Nanobody substitutions against an HTH hxlR-type domain

The target is an HTH hxlR-type domain-containing protein from Sphingomonadaceae.

Target sequence: MSPSDRAFSSGVTTPRDPLGLLEGRWILQILLRLKDNDLRFSDLRAALPAISANVLAQRMRDLEAAGLVRRLYLPPPAASQVYALAPSADSLRPALEYLAHWRARHRARAHQEPA

Starting nanobody, numbered sequentially along the chain: EVQLLESGGGLVQPGGSLRLSCAASGFTFSNYAMSWVRQAPGKGPEWVSGILKSGDTTYYADSVQGRFTISRDNSKNTLYLQMNSLRAEDTAVYYCARFPEVIGGLYISGNDPESRGQGTLVTVSS

Here is the predicted structure of the unmutated complex.
Amino acid sequence: MSPSDRAFSSGVTTPRDPLGLLEGRWILQILLRLKDNDLRFSDLRAALPAISANVLAQRMRDLEAAGLVRRLYLPPPAASQVYALAPSADSLRPALEYLAHWRARHRARAHQEPA
Amino acid sequence: EVQLLESGGGLVQPGGSLRLSCAASGFTFSNYAMSWVRQAPGKGPEWVSGILKSGDTTYYADSVQGRFTISRDNSKNTLYLQMNSLRAEDTAVYYCARFPEVIGGLYISGNDPESRGQGTLVTVSS
């Protein structure tokens, strides 16, 4: 092996942390919506009204590229597409369930407390 | 391996009713939208009905709207099709299938022979 190891084939490359995708803005909110439902793009926009169409489209592309989301084709007469969790996202489901439970509990606590 | 086993077919008179069942295994049934597809003798497959994973959203071909009801029981990994007011043109082999999908850029039909069971024959005849 040549000392021309400036190619740095050794030791420089680290695996990308898969949690990085989950830290993206809107990613967890999208996954939580898809946890129990298959949704059209417009359904996701209605559920997350603060997200712009361009940002949502990019997030969905990112999730598809990561293998966490897939598209279902509705045949005629509906003739449309819905988004669903991909099979590889099944391993995330228990974590998504805990996050959903935590969120519901904290919303209920905030509602009950006088500000 | 995906396994889908259809049952409940039979011979019935016009105006009659049948209930089809599909037992699913080899995948997490509750995460998949499901459909019924039928194939009449000498014809290509025809999508009949679909249901999203929660069971709350359903779709029907125009030819069966108002007569057929799709449902699912995720705790039993089972898909159902209630067929009422049956007509001769409903005669077909009925298959259950997962929805057609794109994942990772790859289109996957749920109607490939390897992806469905043997089907269940429904014959509507006087």
């Amino acid at each position: 092996m040549s000392p021309s190891d400036r190619a740095f084939s050794s030791g420089v490359t680290t695996p990308r942390d898969p949690l990085g995708l989950l830290e993206g803005r809107w990613i967890l909110q999208i996954l939580l919506r898809l946890k129990d439902n298959d949704l059209r793009f417009s359904d996701l926009r209605a559920a997350l009204p603060a997200i712009s169409a361009n940002v949502l489209a990019q997030r969905m592309r990112d999730l598809e590229a990561a293998g966490l989301v897939r598209r279902l084709y509705l045949p005629p007469p509906a003739a449309s597409q819905v988004y669903a969790l991909a099979p590889s996202a099944d391993s995330l489901r228990p974590a998504l369930e805990y996050l959903a439970h935590w969120r519901a509990r904290h919303r209920a606590r905030a509602h009950q407390e006088p500000a | 391996e995906v396994q889908l086993l259809e049952s409940g077919g039979g011979l019935v008179q016009p105006g009659g009713s049948l209930r089809l069942s599909c037992a699913a295994s080899g995948f997490t049934f509750s995460n998949y939208a499901m459909s019924w597809v039928r194939q009449a003798p000498g014809k290509g497959p025809e999508w009949v009905s679909g249901i999203l994973k929660s069971g709350d959203t359903t779709y029907y071909a125009d030819s069966v709207q108002g007569r057929f009801t799709i449902s699912r029981d995720n705790s039993k990994n089972t898909l159902y099709l209630q067929m009422n007011s049956l007509r001769a043109e409903d005669t077909a082999v009925y298959y259950c299938a997962r929805f057609p999908e794109v994942i990772g850029g790859l289109y996957i039909s749920g109607n490939d022979p390897e992806s469905r069971g043997q089907g269940t024959l429904v014959t509507v005849s006087s």

All structures and effects here come from computed predictions of the interface, and none is confirmed by experiment.

Mutant 1 puts S54N in CDR2 and P100Q in CDR3 of the starting nanobody, which serves as the template. It scores far below the template. Binder S54 only grazes target D36 and N37, while binder P100 shares a backbone hydrogen bond with target Y73. The mutant cannot be placed reliably on the target, so its contacts are unknown and the loss cannot be divided between the substitutions. Neither is kept.

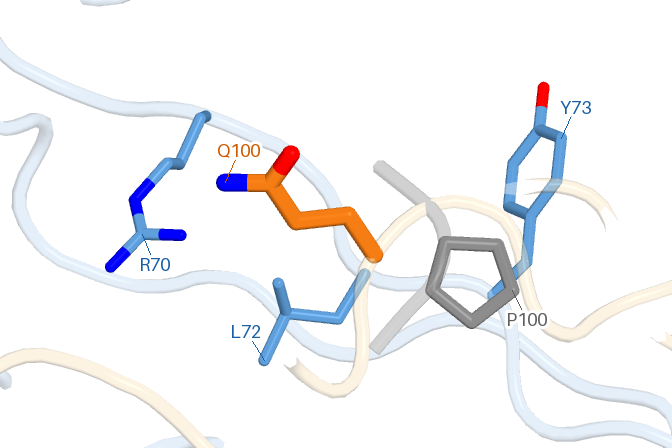
P100Q overlaid on the template pose, with the old side chain gray, the new one orange and target R70, L72 and Y73 blue. Here and below, any dashes link polar atoms that lie close in one sampled model; the text goes by what most predictions agree on, which may be fewer bonds.

Mutant 2 carries V102I in CDR3, and predicted affinity is essentially unchanged. Isoleucine preserves the backbone hydrogen bond to target R71, although valine's packing against target Y73 is no longer seen. Both side chains are beta-branched and suit an extended backbone, which may explain the even exchange. The template keeps valine.

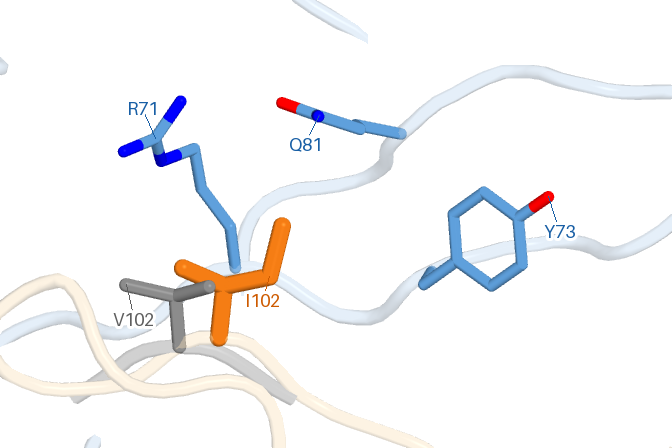
V102I beside target R71, Y73 and Q81.

Mutant 3 combines E101W and V102W in CDR3 and is a much poorer predicted binder. In the template, E101 forms a salt bridge with target R70, and V102 bonds to the backbone of target R71 while resting against Y73. No dependable pose emerges for the mutant. Losing the negative charge and crowding the target strand with two indole rings are both plausible causes. The pair is dropped.

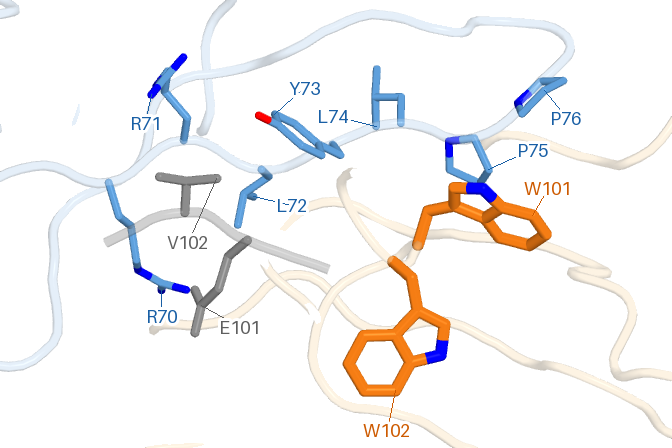
E101W and V102W overlaid on the template pose, along target R70 through P76.

Mutant 4 is P100Q alone, which comes out far behind in the prediction and is discarded. Its binding mode is unresolved, so the fate of the backbone bond to target Y73 is unknown. Proline accepts that bond through its carbonyl, as glutamine also could, so the ring may matter mainly for restraining the shape of CDR3. This substitution would be enough to account for mutant 1.

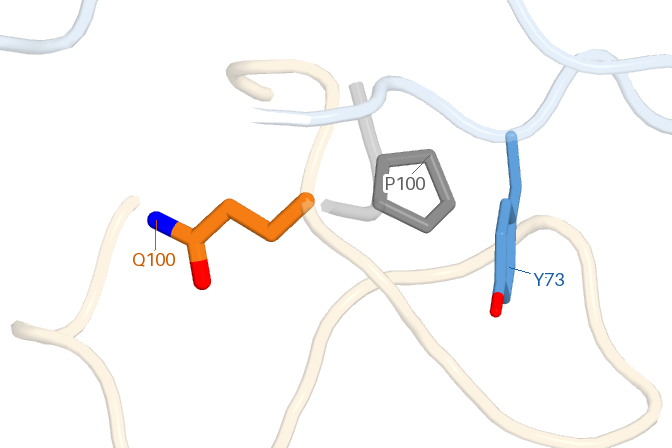
P100Q overlaid on the template pose, next to target Y73.

Mutant 5 pairs Y32F in CDR1 with E101D in CDR3, a combination that is expected to hurt. Both original residues lie against target R70, with the glutamate supplying the salt bridge. Phenylalanine removes a hydroxyl, and aspartate keeps the charge on a shorter arm. A poorer fit around the arginine is plausible, but the modelled placement is too uncertain to show it. The template stands.

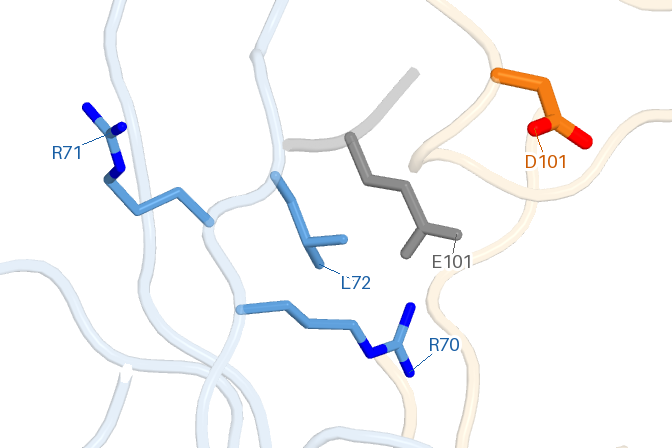
E101D overlaid on the template pose, near target R70, R71 and L72.

Mutant 6 introduces N31R in CDR1 and Y107P in CDR3. Predicted affinity is much lower, and the mutant is set aside. In the template, N31 hydrogen bonds to target D90 and R93, and Y107 leans on target Y73. Neutral asparagine can serve both an acid and a base, whereas arginine might be repelled by target R93. Without a trustworthy pose or separate substitutions, that remains a guess.

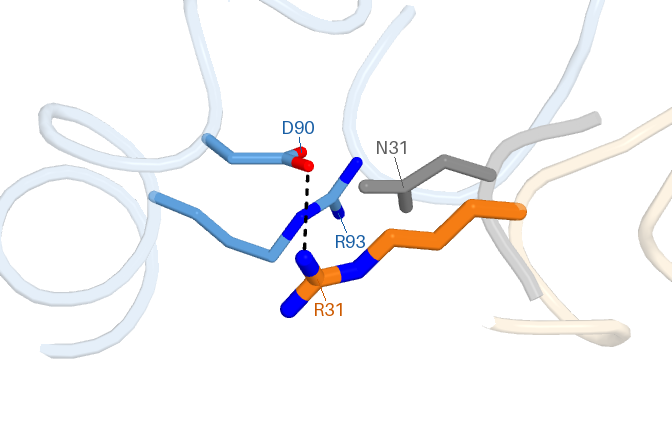
N31R with target D90 and R93.

Mutant 7 makes the CDR3 substitution F99L and scores far above the template. Phenylalanine contacts target L72 and L74; leucine keeps both and also reaches Y73 between them. Elsewhere, binder L52 gains packing against target V82, and binder V102 against target R71. The smaller, more flexible hydrophobic side chain probably fits this leucine patch better than a flat ring, letting the nearby loops settle closer. F99L is carried forward in the new template.

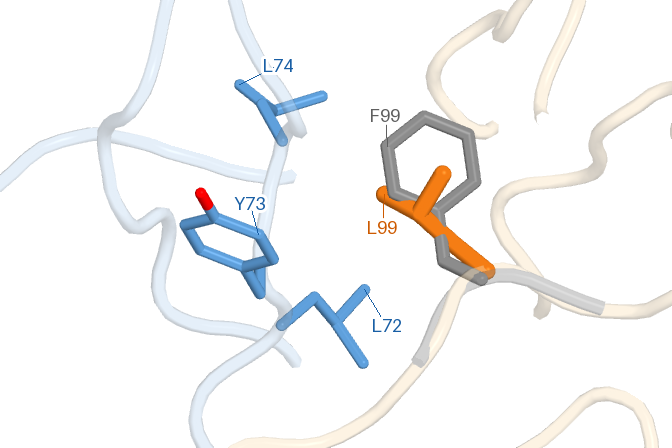
F99L against target L72, Y73 and L74.

Mutant 8 adds D56R in CDR2 and V102I in CDR3 to the F99L template, and comes out behind in the prediction. Binder D56 has no lasting contact, whereas R56 hydrogen bonds to target N37. Binder I102 retains valine's contacts with target R71, Y73 and Q81 and adds L72, which binder E101 now also touches. These added contacts do not explain the decline, though the charge reversal may be unwelcome near an arginine-rich target. The pair is not adopted.

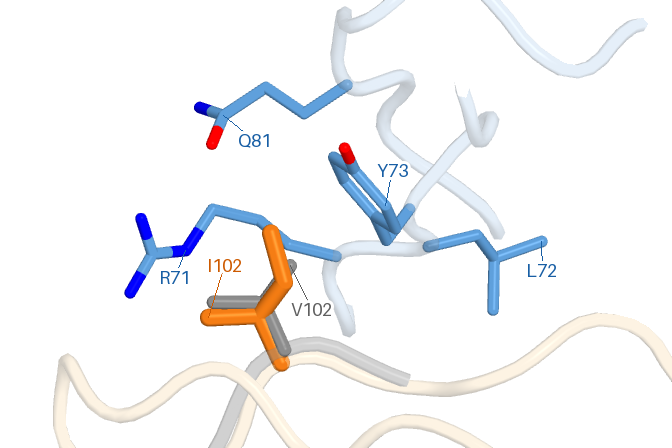
V102I among target R71, L72, Y73 and Q81.

Mutant 9 changes CDR2 with L52H and S54I, which together are expected to hurt greatly. In the template, L52 sits against target D38 and V82, and S54 brushes target D36 and N37. The mutant finds no convincing orientation. Histidine may spoil a hydrophobic contact, or isoleucine may put too much nonpolar bulk beside a polar loop. Both original residues stay.

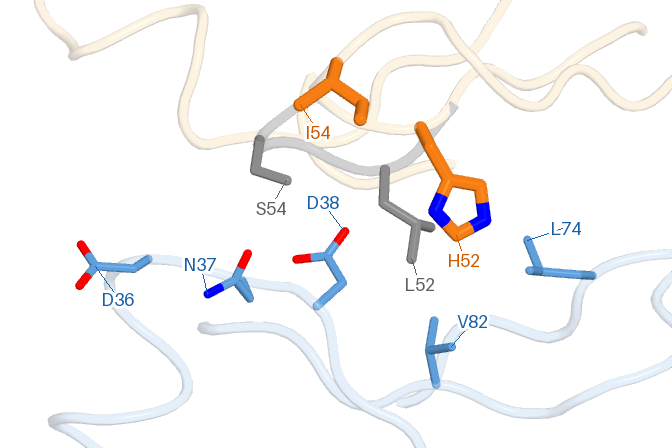
L52H and S54I with target D36, N37, D38, L74 and V82.

Mutant 10 applies P100Q to the F99L template, and predicted affinity falls sharply. Binder P100 still makes its backbone bond to target Y73 in this template, while the glutamine version has no well-defined placement. Leucine next door apparently does not make up for losing the proline, which is retained.

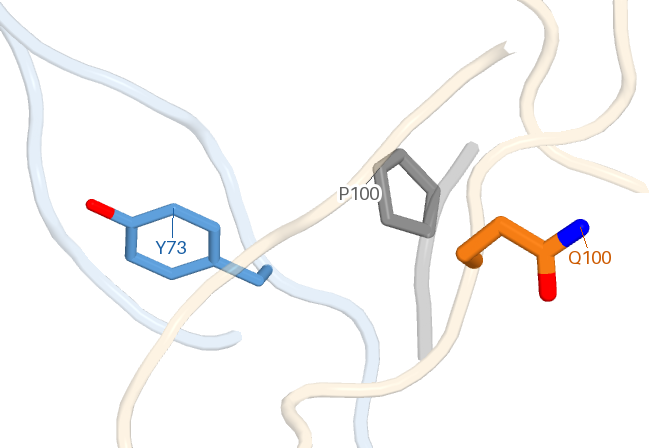
P100Q superimposed on the template pose, with target Y73.

Mutant 11, K53E in CDR2, scores far below the template and is rejected. The lysine hydrogen bonds to the backbone of target L34 and K35, lies along D36 to D38, and forms both a salt bridge and a backbone hydrogen bond with D38. Target R93 is also close and could in principle favor an acid. Glutamate, however, cannot donate to backbone carbonyls and would face the negative charge of target D38. That probably outweighs any benefit, although no reliable mutant pose is available to check.

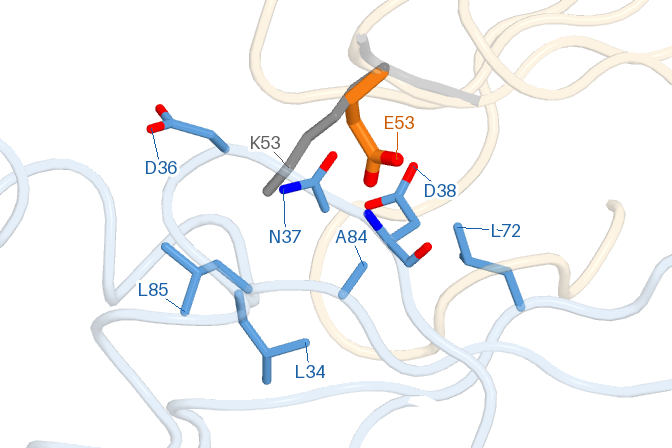
K53E overlaid on the template pose, with target residues including L34, D36, N37 and D38.

Mutant 12 combines V102I and Y107P in CDR3 and is a better predicted binder. Binder I102 keeps the backbone bond to target R71 and the packing with R71, Y73 and Q81. Binder Y107 has no persistent contact in the F99L template, whereas P107 rests against target Y73. Proline often packs well on aromatic rings and may also steady the loop. V102I alone was neutral earlier, which hints at a role for the proline, but neither is isolated on this template. Both join F99L in the new template.

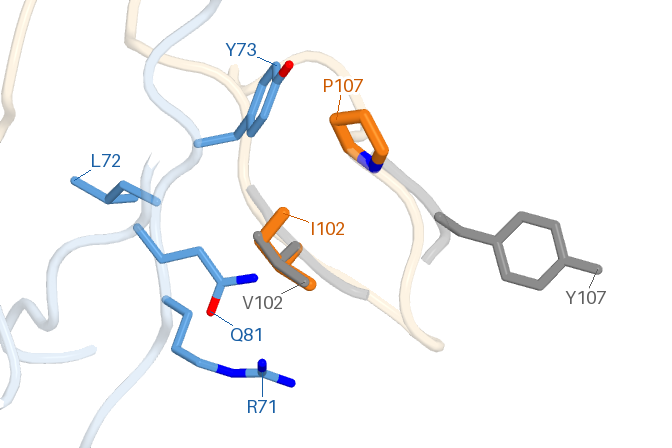
V102I and Y107P with target R71, L72, Y73 and Q81.

Mutant 13 brings P100Q and E114D into CDR3 of this template, and predicted affinity is lower. Binder Q100 preserves the backbone bond to target Y73 and also packs against that residue, while binder position 114 makes no stable contact before or after. The contacts show no cause for the loss, which would fit an effect on loop rigidity. Neither substitution is kept.

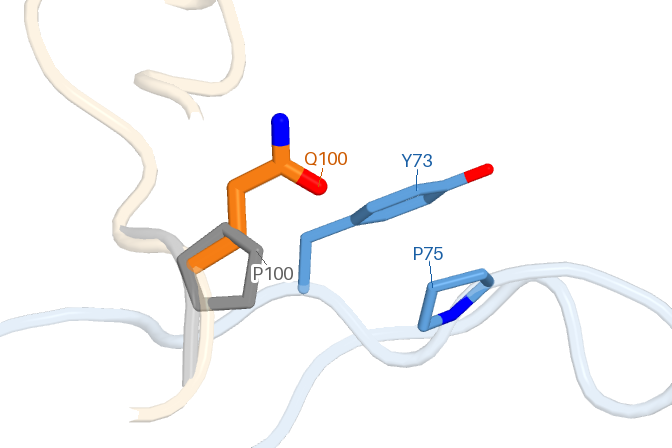
P100Q near target Y73 and P75.

Mutant 14 places S54N and P100Q on the current template and scores below it. Binder N54 turns serine's light touch into a hydrogen bond with target N37, and binder Q100 holds the backbone bond to target Y73. However, binder K53 loses its hydrogen bond to the backbone of target K35. The new CDR2 bond may come at its neighbor's expense, though the missing proline could explain the result by itself. The template is unchanged.

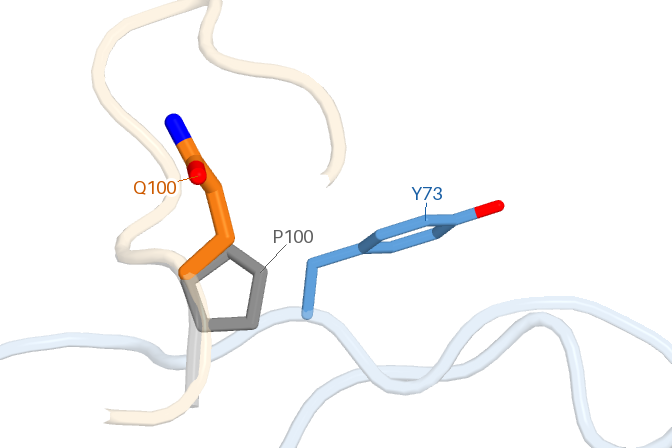
P100Q beside target Y73.

Mutant 15 carries N31R in CDR1 with P100T in CDR3 and comes out far behind in the prediction. The original residues hydrogen bond to target D90 and R93 and to the target Y73 backbone, respectively; the new ones cannot be located with confidence. Both mutants containing N31R fare badly, but each has a second substitution, so the arginine's share is uncertain. This pair is dropped too.

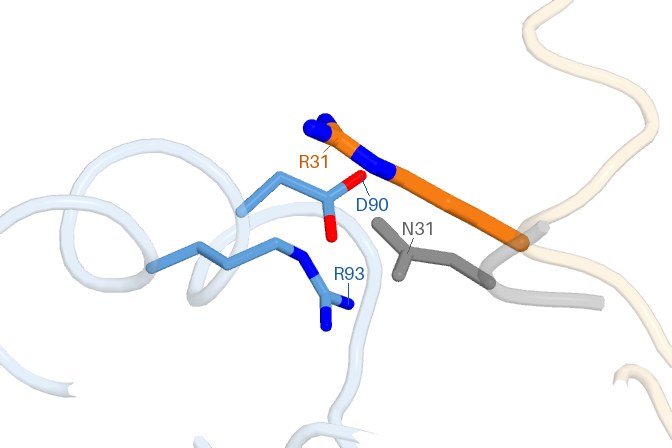
N31R next to target D90 and R93.

Mutant 16 has P100Q alone on the current template, where it is expected to hurt. Glutamine maintains the backbone bond and adds packing with target Y73, so no lost contact accounts for the result. The penalty is milder than on the earlier templates, perhaps because binder I102 and P107 help hold CDR3 in place. Proline stays.

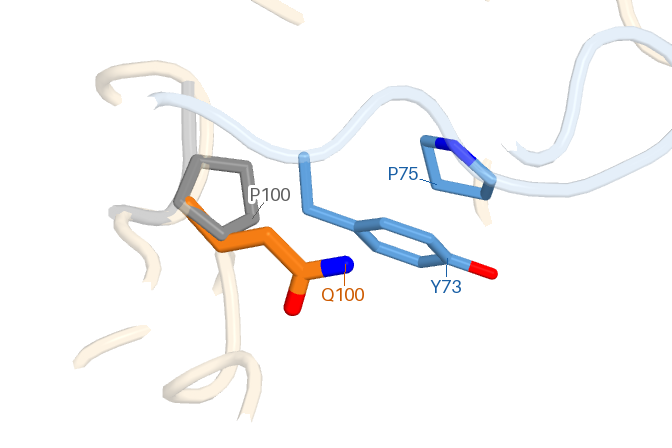
P100Q with target Y73 and P75.

Mutant 17 couples P100Q with I108T, also in CDR3, and is a poorer predicted binder. Binder Q100 again keeps the backbone bond and lies against target Y73. Neither isoleucine nor the more polar threonine at binder position 108 engages the target consistently. The outcome resembles that of P100Q alone, with no sign of a rescue, and the template is retained.

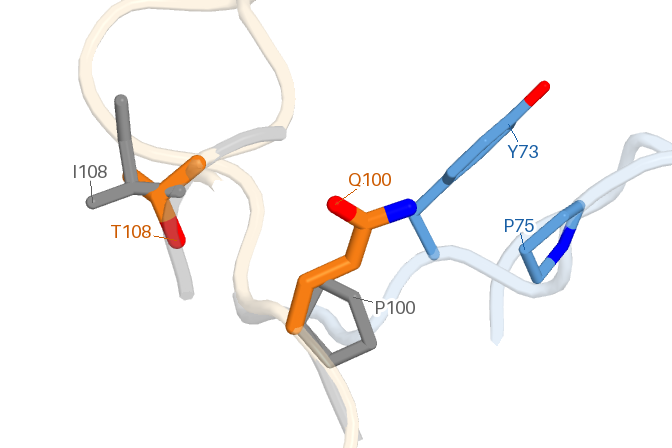
P100Q and I108T, shown with target Y73 and P75.

Mutant 18 alters adjacent CDR3 residues with P100I and E101D. Predicted affinity is much lower, and the binder shifts on the target. Binder I100 gives up the backbone bond to target Y73 for one to R70, and contacts target R70, L72, A86 and P87. Binder D101 loses the salt bridge and only skims target P87. Binder Y32 leaves target R70 to bond with D90, binder N31 loses its bond to D90 and packs against target R93, and binder K53 loses its backbone bond to target D38. The substitutions appear to pull CDR3 out of register with the target strand, and they are not kept.

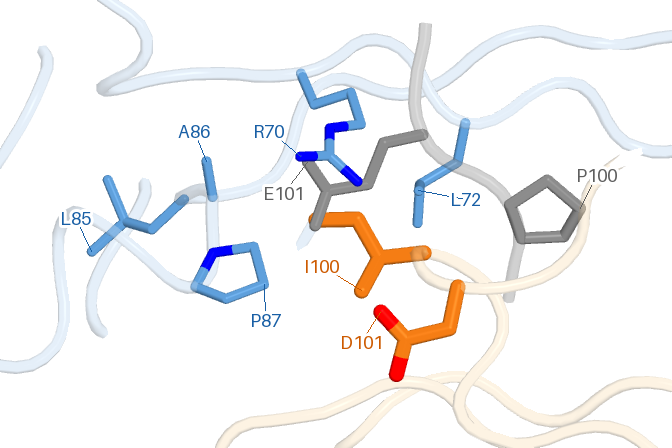
P100I and E101D with the template binder overlaid on the new pose, near target R70, L72, L85, A86 and P87.

The best design overall is mutant 12, carrying F99L, V102I and Y107P. It is a far better predicted binder than the starting nanobody, and its interface is modelled with moderate confidence.

Final sequence: EVQLLESGGGLVQPGGSLRLSCAASGFTFSNYAMSWVRQAPGKGPEWVSGILKSGDTTYYADSVQGRFTISRDNSKNTLYLQMNSLRAEDTAVYYCARLPEIIGGLPISGNDPESRGQGTLVTVSS

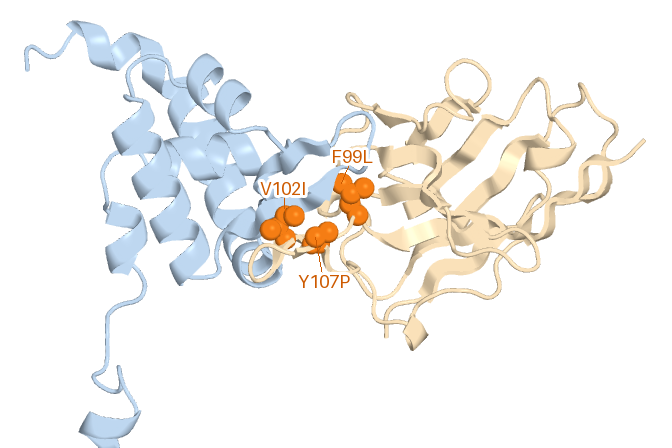
The final complex, with the target pale blue, the binder pale orange and the side chains that differ from the start as orange spheres.

The predictions favor a binder whose CDR3 runs along the target strand from R70 to L74, with backbone hydrogen bonds from binder positions 100 and 102. Within that loop they prefer leucine over phenylalanine at 99, the clearest single gain, and proline at 100. Glutamate at 101 pairs with target R70, which binder Y32 also contacts. Position 102 accepts valine or isoleucine, and isoleucine there together with proline at 107 is favored around target Y73.

Outside CDR3, the favored binder has lysine at 53 for the target loop around D38, leucine at 52 against target V82, and a neutral amide at 31 for target D90 and R93. Binder W47, Y59 and D62 touch the target stretch from L74 to A78, but their preferences are untested. The predictions argue most directly against glutamine at 100 and an acid at 53. On the weaker evidence of paired substitutions, they also disfavor tryptophans at 101 and 102, a shorter acid at 101, arginine at 31 or 56, and histidine at 52 with isoleucine at 54. Added contacts alone do not ensure higher predicted affinity, and preserving the shape and register of CDR3 appears to matter more.